# Mutational analysis of a minibinder against a putative pterin-4-alpha-carbinolamine dehydratase

The target is a putative bacterial pterin-4-alpha-carbinolamine dehydratase.

Target sequence: MNPLDVHTIQQSLENLEGWSYEDDQLRKQYQFGDFSEALAFIVRVGLEAEKESHHPELKNVYNRVEIRLNTHDVGDKVTEKDLRLAGKIDKILR

Starting binder sequence: MSEELREALEEAKEASKNPYEAEELATLVAEMYRKGFADGVEVIVRFPSSSEPGFKLILEGPDVAIEITLRRDPDDPSKWLLEVEPLPLQ

Co-folded model of the target and the binder:
């Protein structure tokens, strides 16, 4: 498993709405109607991470959730695992 | 601890006897929040490492914290198990 270069990451992000690449991370923010909806989403994200054996950094403030992804095993850089999990997380809301 | 939270914890202990679909589990956790916690709950998420089983979620209220552990049902990979444990506030 190898870190992806910037061009590959940016090309992949064209297919991932709302995700950005910054500070060696993929990042996306979500906003929900209330905290209970955000909490349900957080649970669903955790279950996807468990299925993928790959976990995000997650921050929640009231009805907002920010997901940040990179891969610790390669020096906190973005890999294909991060892109795959980003896609799985987006599908929770479709 | 409020009576609503005590009831929610007892329901969660009964619920831990059964596996759940992911959407059902998310609903159960959100309902525990609604029954047991006022505004101002802090959520701390801990993801598993090679030495730590299950996905963990900590809900911290003013009088009590609970730890929720979510892991895959070893007998049915399409289902999830829930464990709920009260924690002392520190």

All structures and effects described here come from computational prediction, not measurement, and real binding may differ.

## 1. R34Y and L70F

The starting binder is the first working design. Its R34, in helix 2, hydrogen-bonds to target S36, and its L70, in strand 3, rests on target L47. The R34Y/L70F mutant is predicted to bind about as well as the working design and is not kept. Y34 only grazes S36, while F70 reaches target V43 as well as L47. The added packing may offset the lost hydrogen bond.

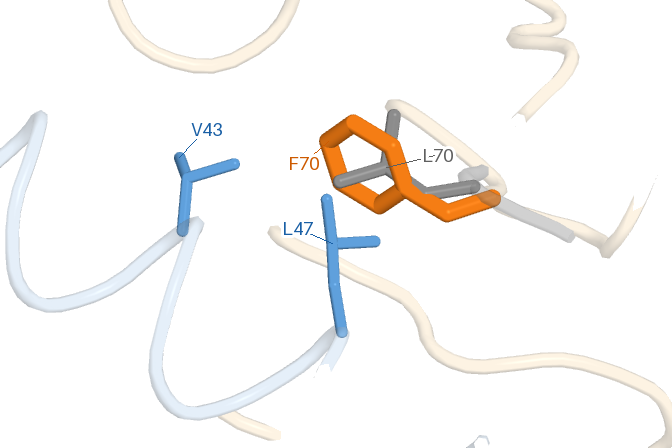
L70F beside target V43 and L47, with the old side chain in gray, the new one in orange and target residues in blue. The close-ups each come from a single predicted structure, whose polar contacts are dashed; the text follows the consensus of the predictions, so the two can differ.

## 2. E23L, Y33S, F47Y and W80Y

Binder E23 brushes target R44, and Y33 lies on target F35 and L39. The binder's loop residue F47 covers target G46, H55 and P56, while W80, in strand 4, meets target L47, E50 and K51. Together these mutations are likely to be highly detrimental to binding. The mutant cannot be placed reliably, but shrinking the aromatics at 33 and 80 plausibly removes important packing.

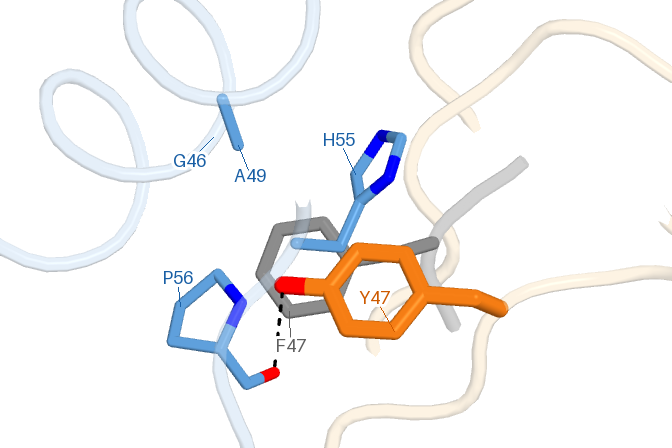
F47Y with target G46, A49, H55 and P56.

## 3. A30M

Binder A30, in helix 2, makes only glancing contact with target S36, L39 and A40. The prediction is that A30M does little to binding, so alanine stays. M30 settles against S36, and binder F55 gains target V43 and L47. There seems to be room for a flexible side chain here, without any clear reward.

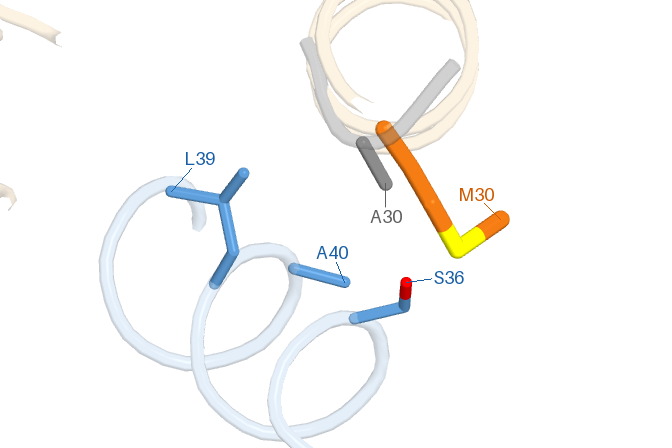
A30M with target S36, L39 and A40.

## 4. F47M and F55N

Binder F47 and F55, the latter in strand 2, both lie against target G46. The double mutant is predicted to be a worse binder than the working design, and its position is uncertain. Glycine leaves a stretch of helix surface open to flat rings, so removing both rings may leave it poorly covered.

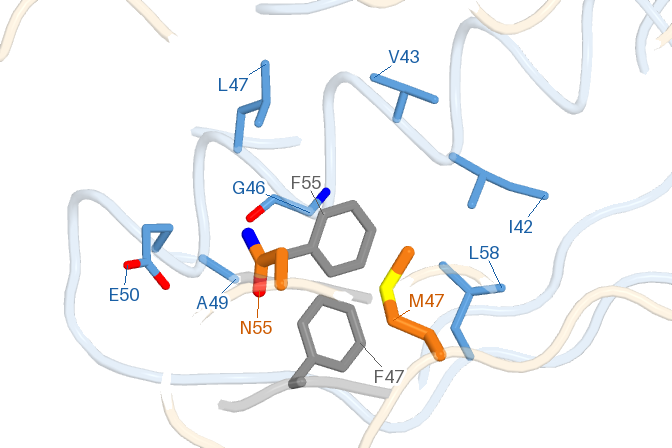
F47M and F55N laid onto the earlier design's pose, with target I42, V43, G46, L47, A49, E50 and L58.

## 5. E23Q, F55N, L59F and R72A

Binder E23 lies at the edge of target R44, F55 sits on target G46, L59 on target L39, and R72 on target K51. Relative to the working design, this set is expected to harm binding severely. No dependable pose emerges. F55N again appears in a weakened mutant, which hints that the ring matters, although the mutation is not isolated.

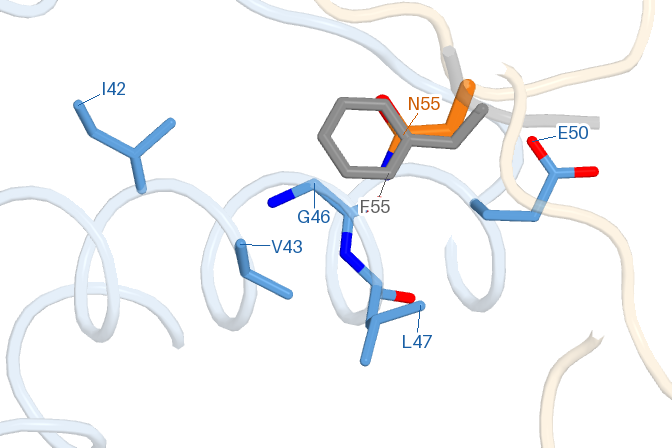
F55N with target I42, V43, G46, L47 and E50.

## 6. E23L, V41L, F47Y and L70V

Binder E23 skims target R44, and the binder's loop residue V41 has no stable partner. F47 occupies the target's G46/H55/P56 patch, and L70 touches target L47. The prediction is reduced binding, with no trustworthy pose to explain it. E23L and F47Y are shared with mutant 2, so either could be costly.

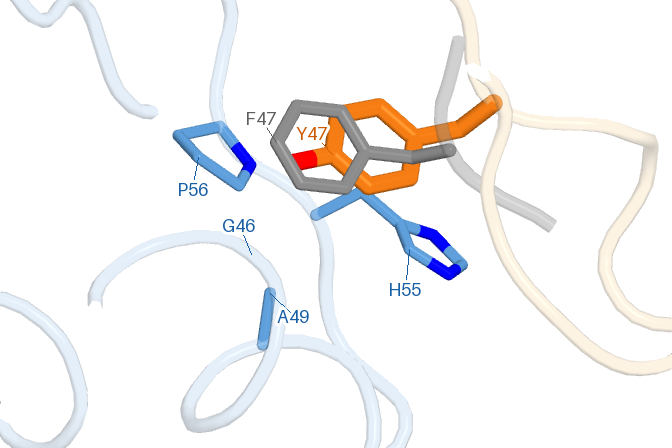
F47Y against target G46, A49, H55 and P56.

## 7. A26R

Binder A26, in helix 2, nestles among target A40, V43 and R44. The A26R mutant is modelled as a worse binder than the working design. Its placement is unreliable, but the likely problem is size: alanine lets the two helices approach closely, and arginine needs far more room.

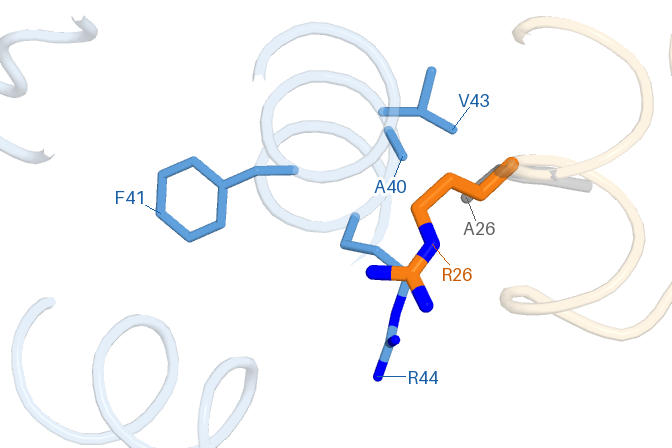
A26R laid onto the earlier design's pose, with target A40, F41, V43 and R44.

## 8. A30T and V41W

Binder A30 lightly touches target S36, L39 and A40, whereas binder V41 makes no lasting contact. The pair is likely neutral for binding and is not adopted. T30 presses on L39 and A40, and W41 just reaches target F35. However, binder R34 stops packing on S36 and binder L59 leaves L39, so gains and losses may cancel.

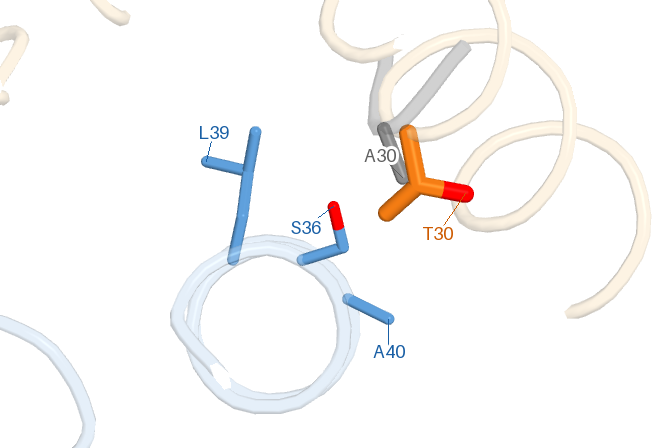
A30T with target S36, L39 and A40.

## 9. E23D, Y33R, P48R and L70V

Binder Y33 rests on target F35 and L39, and L70 on target L47. Binder E23 grazes target R44, as P48 does target E50 and H55. Binding is predicted to be essentially unchanged, and the working design stands. D23 forms a salt bridge with R44, and R33 keeps the tyrosine's partners, probably through its aliphatic stem. Against this, R48 finds no steady partner, V70 nearly loses L47, and binder R34 releases target S36.

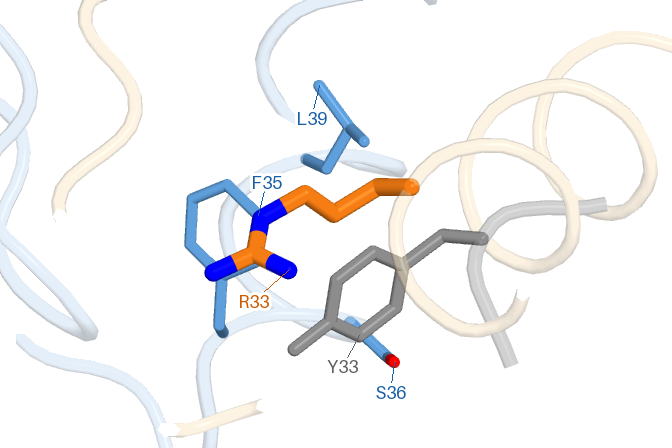
Y33R with target F35, S36 and L39.

## 10. L25F, A26L, V41E and F55W

Binder L25 contacts target L47, A26 fits against target A40, V43 and R44, and F55 covers target G46. Binder V41 has no regular contact. This mutant is predicted to bind far worse than the working design and has no reliable pose. Enlarging three interface residues may overcrowd the target helix, consistent with the result for A26R.

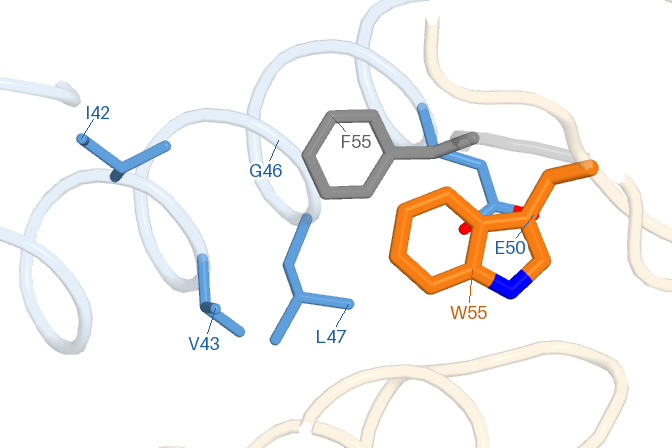
F55W with target I42, V43, G46, L47 and E50.

## 11. L25Y and V29T

In binder helix 2, L25 leans on target L47, and V29 on target L39 and V43. The two mutations are likely detrimental to binding. The complex is too uncertain to inspect, but each brings a hydroxyl to a hydrophobic surface, where it may be buried without a partner.

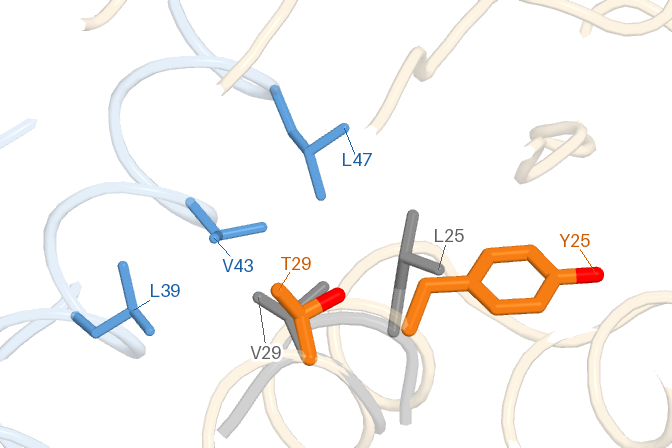
V29T and L25Y with target L39, V43 and L47.

## 12. G36A and F47W

Binder G36, in helix 2, has no stable target contact, while F47 lies on target G46, H55 and P56. The prediction is greatly enhanced binding, and this mutant becomes the working design. W47 retains those partners, adds target A49 and hydrogen-bonds to the backbone of P56, as an indole NH can and a phenyl ring cannot. Binder L25 loses target L47. A36 stays clear of the target but may stabilize its own helix, so neither mutation earns sole credit.

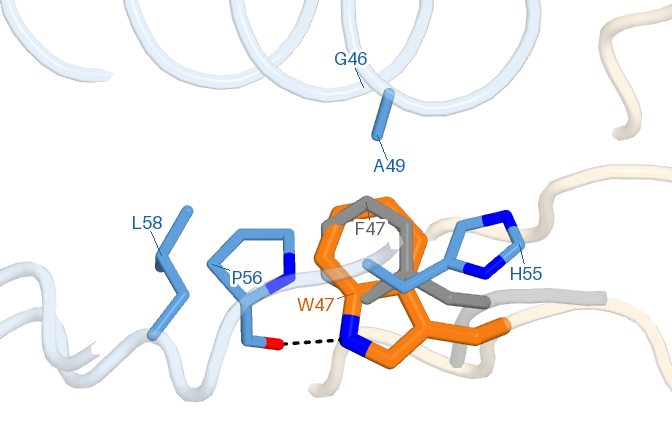
F47W with target G46, A49, H55, P56 and L58.

## 13. E7K, P19S, A38K and D39G

Binder E7 lies in helix 1, and binder P19, A38 and D39 lie in loops; none consistently touches the target. The mutant is predicted to be a better binder than the working design, and all four mutations are carried forward. The new residues also remain off the interface, so contacts do not explain the gain. Altered loop geometry or a less negative net charge might contribute.

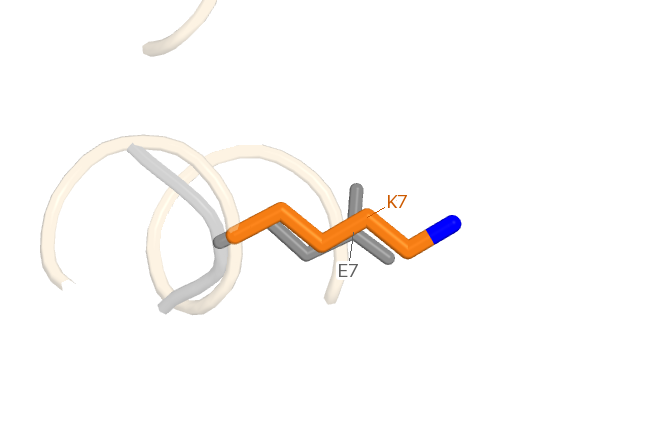
E7K, with no target residue close enough to be drawn.

## 14. Y33E and W47F

Binder Y33 now contacts target F35, S36 and L39, and W47 holds target G46, A49, H55 and P56. These mutations are likely neutral together and are not kept. E33 still lies on F35 and L39, and F47 preserves the packing but not the hydrogen bond to P56. A new backbone hydrogen bond from binder G54 to target E50 may compensate. In this setting, tryptophan appears dispensable.

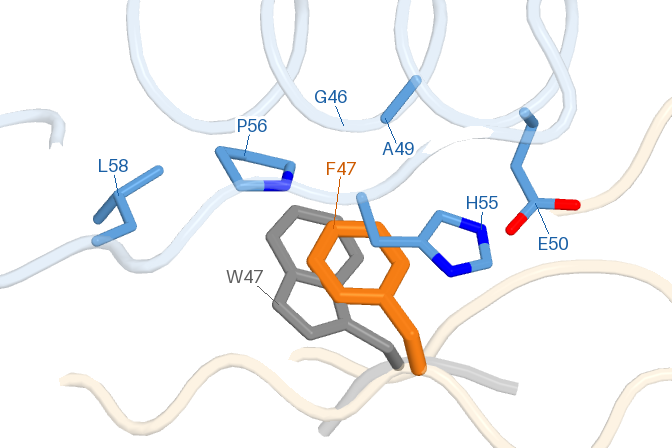
W47F with target G46, A49, E50, H55, P56 and L58.

## 15. A26E

Binder A26 still sits among target A40, V43 and R44. The prediction is that A26E reduces binding. E26 keeps these neighbours and forms a salt bridge with R44, but binder Y33 and R34 lose their packing on target S36, and binder L59 loses target L39. The longer side chain probably displaces helix 2. Since both charges fare poorly here, size seems to be the constraint.

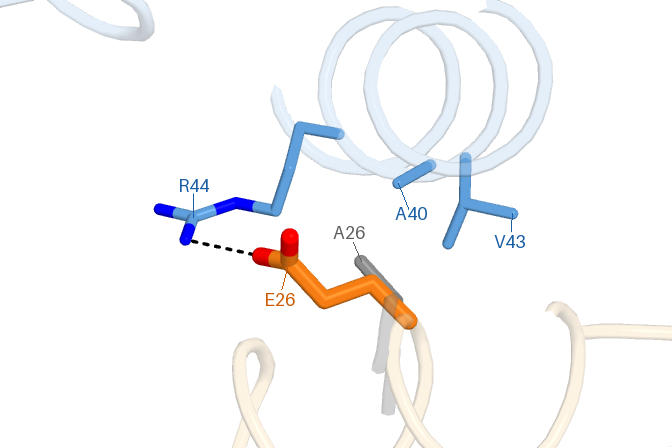
A26E with target A40, V43 and R44.

## 16. V43L

Binder V43, in strand 1, packs only against target F35 in the working design. The V43L mutant is predicted to be the better binder and becomes the working design. L43 extends to target L39, I42 and N60 while keeping F35, and binder L59 also gains F35, although W47 slips off target A49. Leucine's extra reach appears to fill a largely hydrophobic hollow.

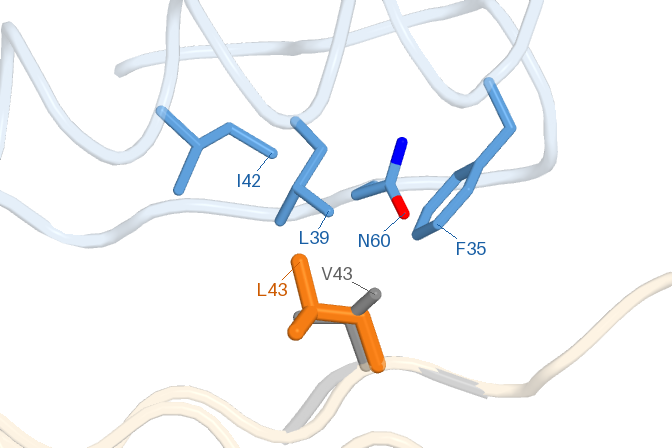
V43L with target F35, L39, I42 and N60.

## 17. A22S, A30L, P48V and L59R

Binder A22 brushes target R44 and L47, and A30 makes a backbone hydrogen bond to target S36. Binder P48 rests on target E50 and H55, and L59 on target F35 and L39. The combination is likely to be strongly detrimental to binding. L30 packs on S36 and L39, but S22 and V48 make only faint contacts, R59 loses L39, and binder Y33 leaves F35 and S36. Placing a charge in this hydrophobic cluster is a plausible cause, though not an isolated one.

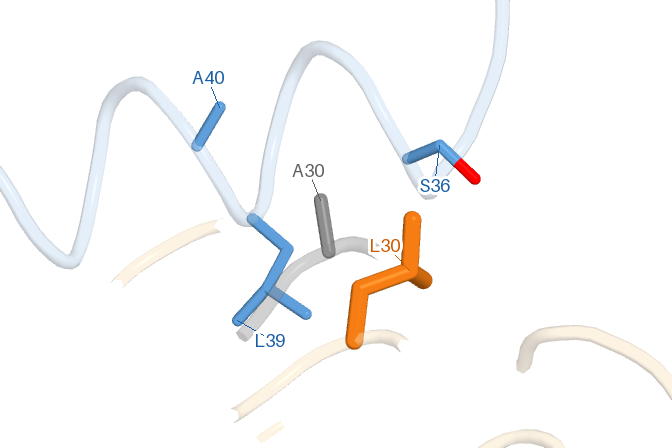
A30L with target S36, L39 and A40.

## 18. L43F

Binder L43 spans target F35, L39, I42 and N60. L43F is predicted to weaken binding, so leucine stays. F43 retains only F35, while binder P48 loses target E50 and binder R72 loses target K51. The rigid ring probably cannot enter the space that leucine fills.

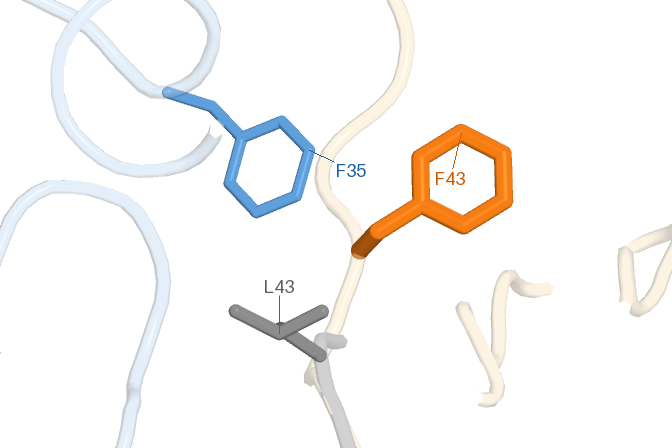
L43F with target F35, the old binder laid onto the new pose.

## 19. L57W and R72Y

Binder L57, in strand 2, only skims target L39, I42 and V43, while R72, in strand 3, lies along target K51. The mutant is predicted to be a far worse binder than the working design. Without a credible pose the cause is uncertain, but tryptophan may be too large for the space at 57.

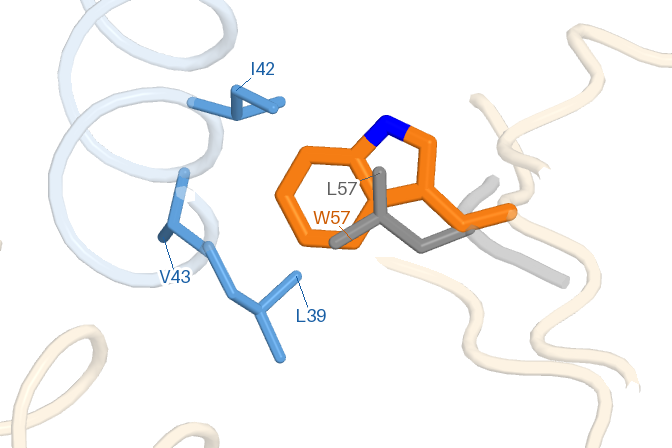
L57W laid onto the earlier design's pose, with target L39, I42 and V43.

## What the predictions favor

The best design is mutant 16, which carries E7K, P19S, G36A, A38K, D39G, V43L and F47W. It is predicted to bind far better than the starting binder, with a confidently modelled interface.

Final binder sequence: MSEELRKALEEAKEASKNSYEAEELATLVAEMYRKAFKGGVELIVRWPSSSEPGFKLILEGPDVAIEITLRRDPDDPSKWLLEVEPLPLQ

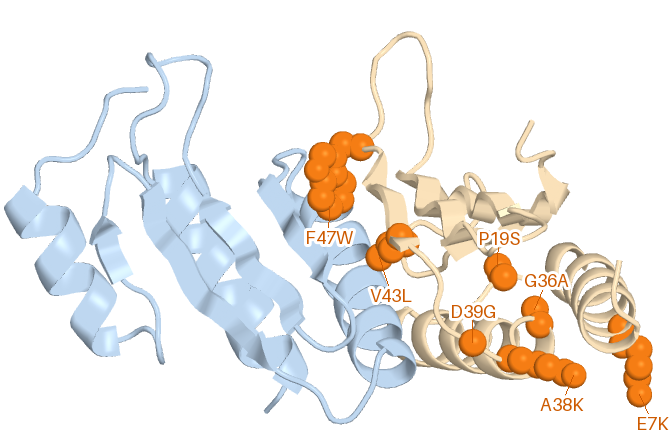
The final complex, with the target in pale blue, the binder in pale orange and side chains that differ from the start as orange spheres.

The predictions favor close, mostly hydrophobic coverage of the target helix running from F35 to K51. Around target F35, L39, I42 and V43, this comes from binder V29, L43 and L59. Position 43 gives the clearest preference, with leucine ahead of both valine and phenylalanine. Binder position 26 is best left small, since even a salt bridge to target R44 does not repay added bulk.

Near target G46, the favored designs have aromatic rings at binder positions 47 and 55. W47 also hydrogen-bonds to the backbone of target P56, although phenylalanine can serve in at least one setting. Binder L70, R72 and W80 cover the target's L47/E50/K51 end, while binder R34 engages target D34 and S36 at the other. Binder positions 30, 33, 34 and 70 tolerate some substitution, and residues away from the interface can also influence predicted binding.

The main things to avoid are larger side chains at binder position 26 and phenylalanine at 43. Evidence from combined mutations also argues, less firmly, against polar groups at 25, 29 and 59, bulk at 57, and loss of the ring at 55.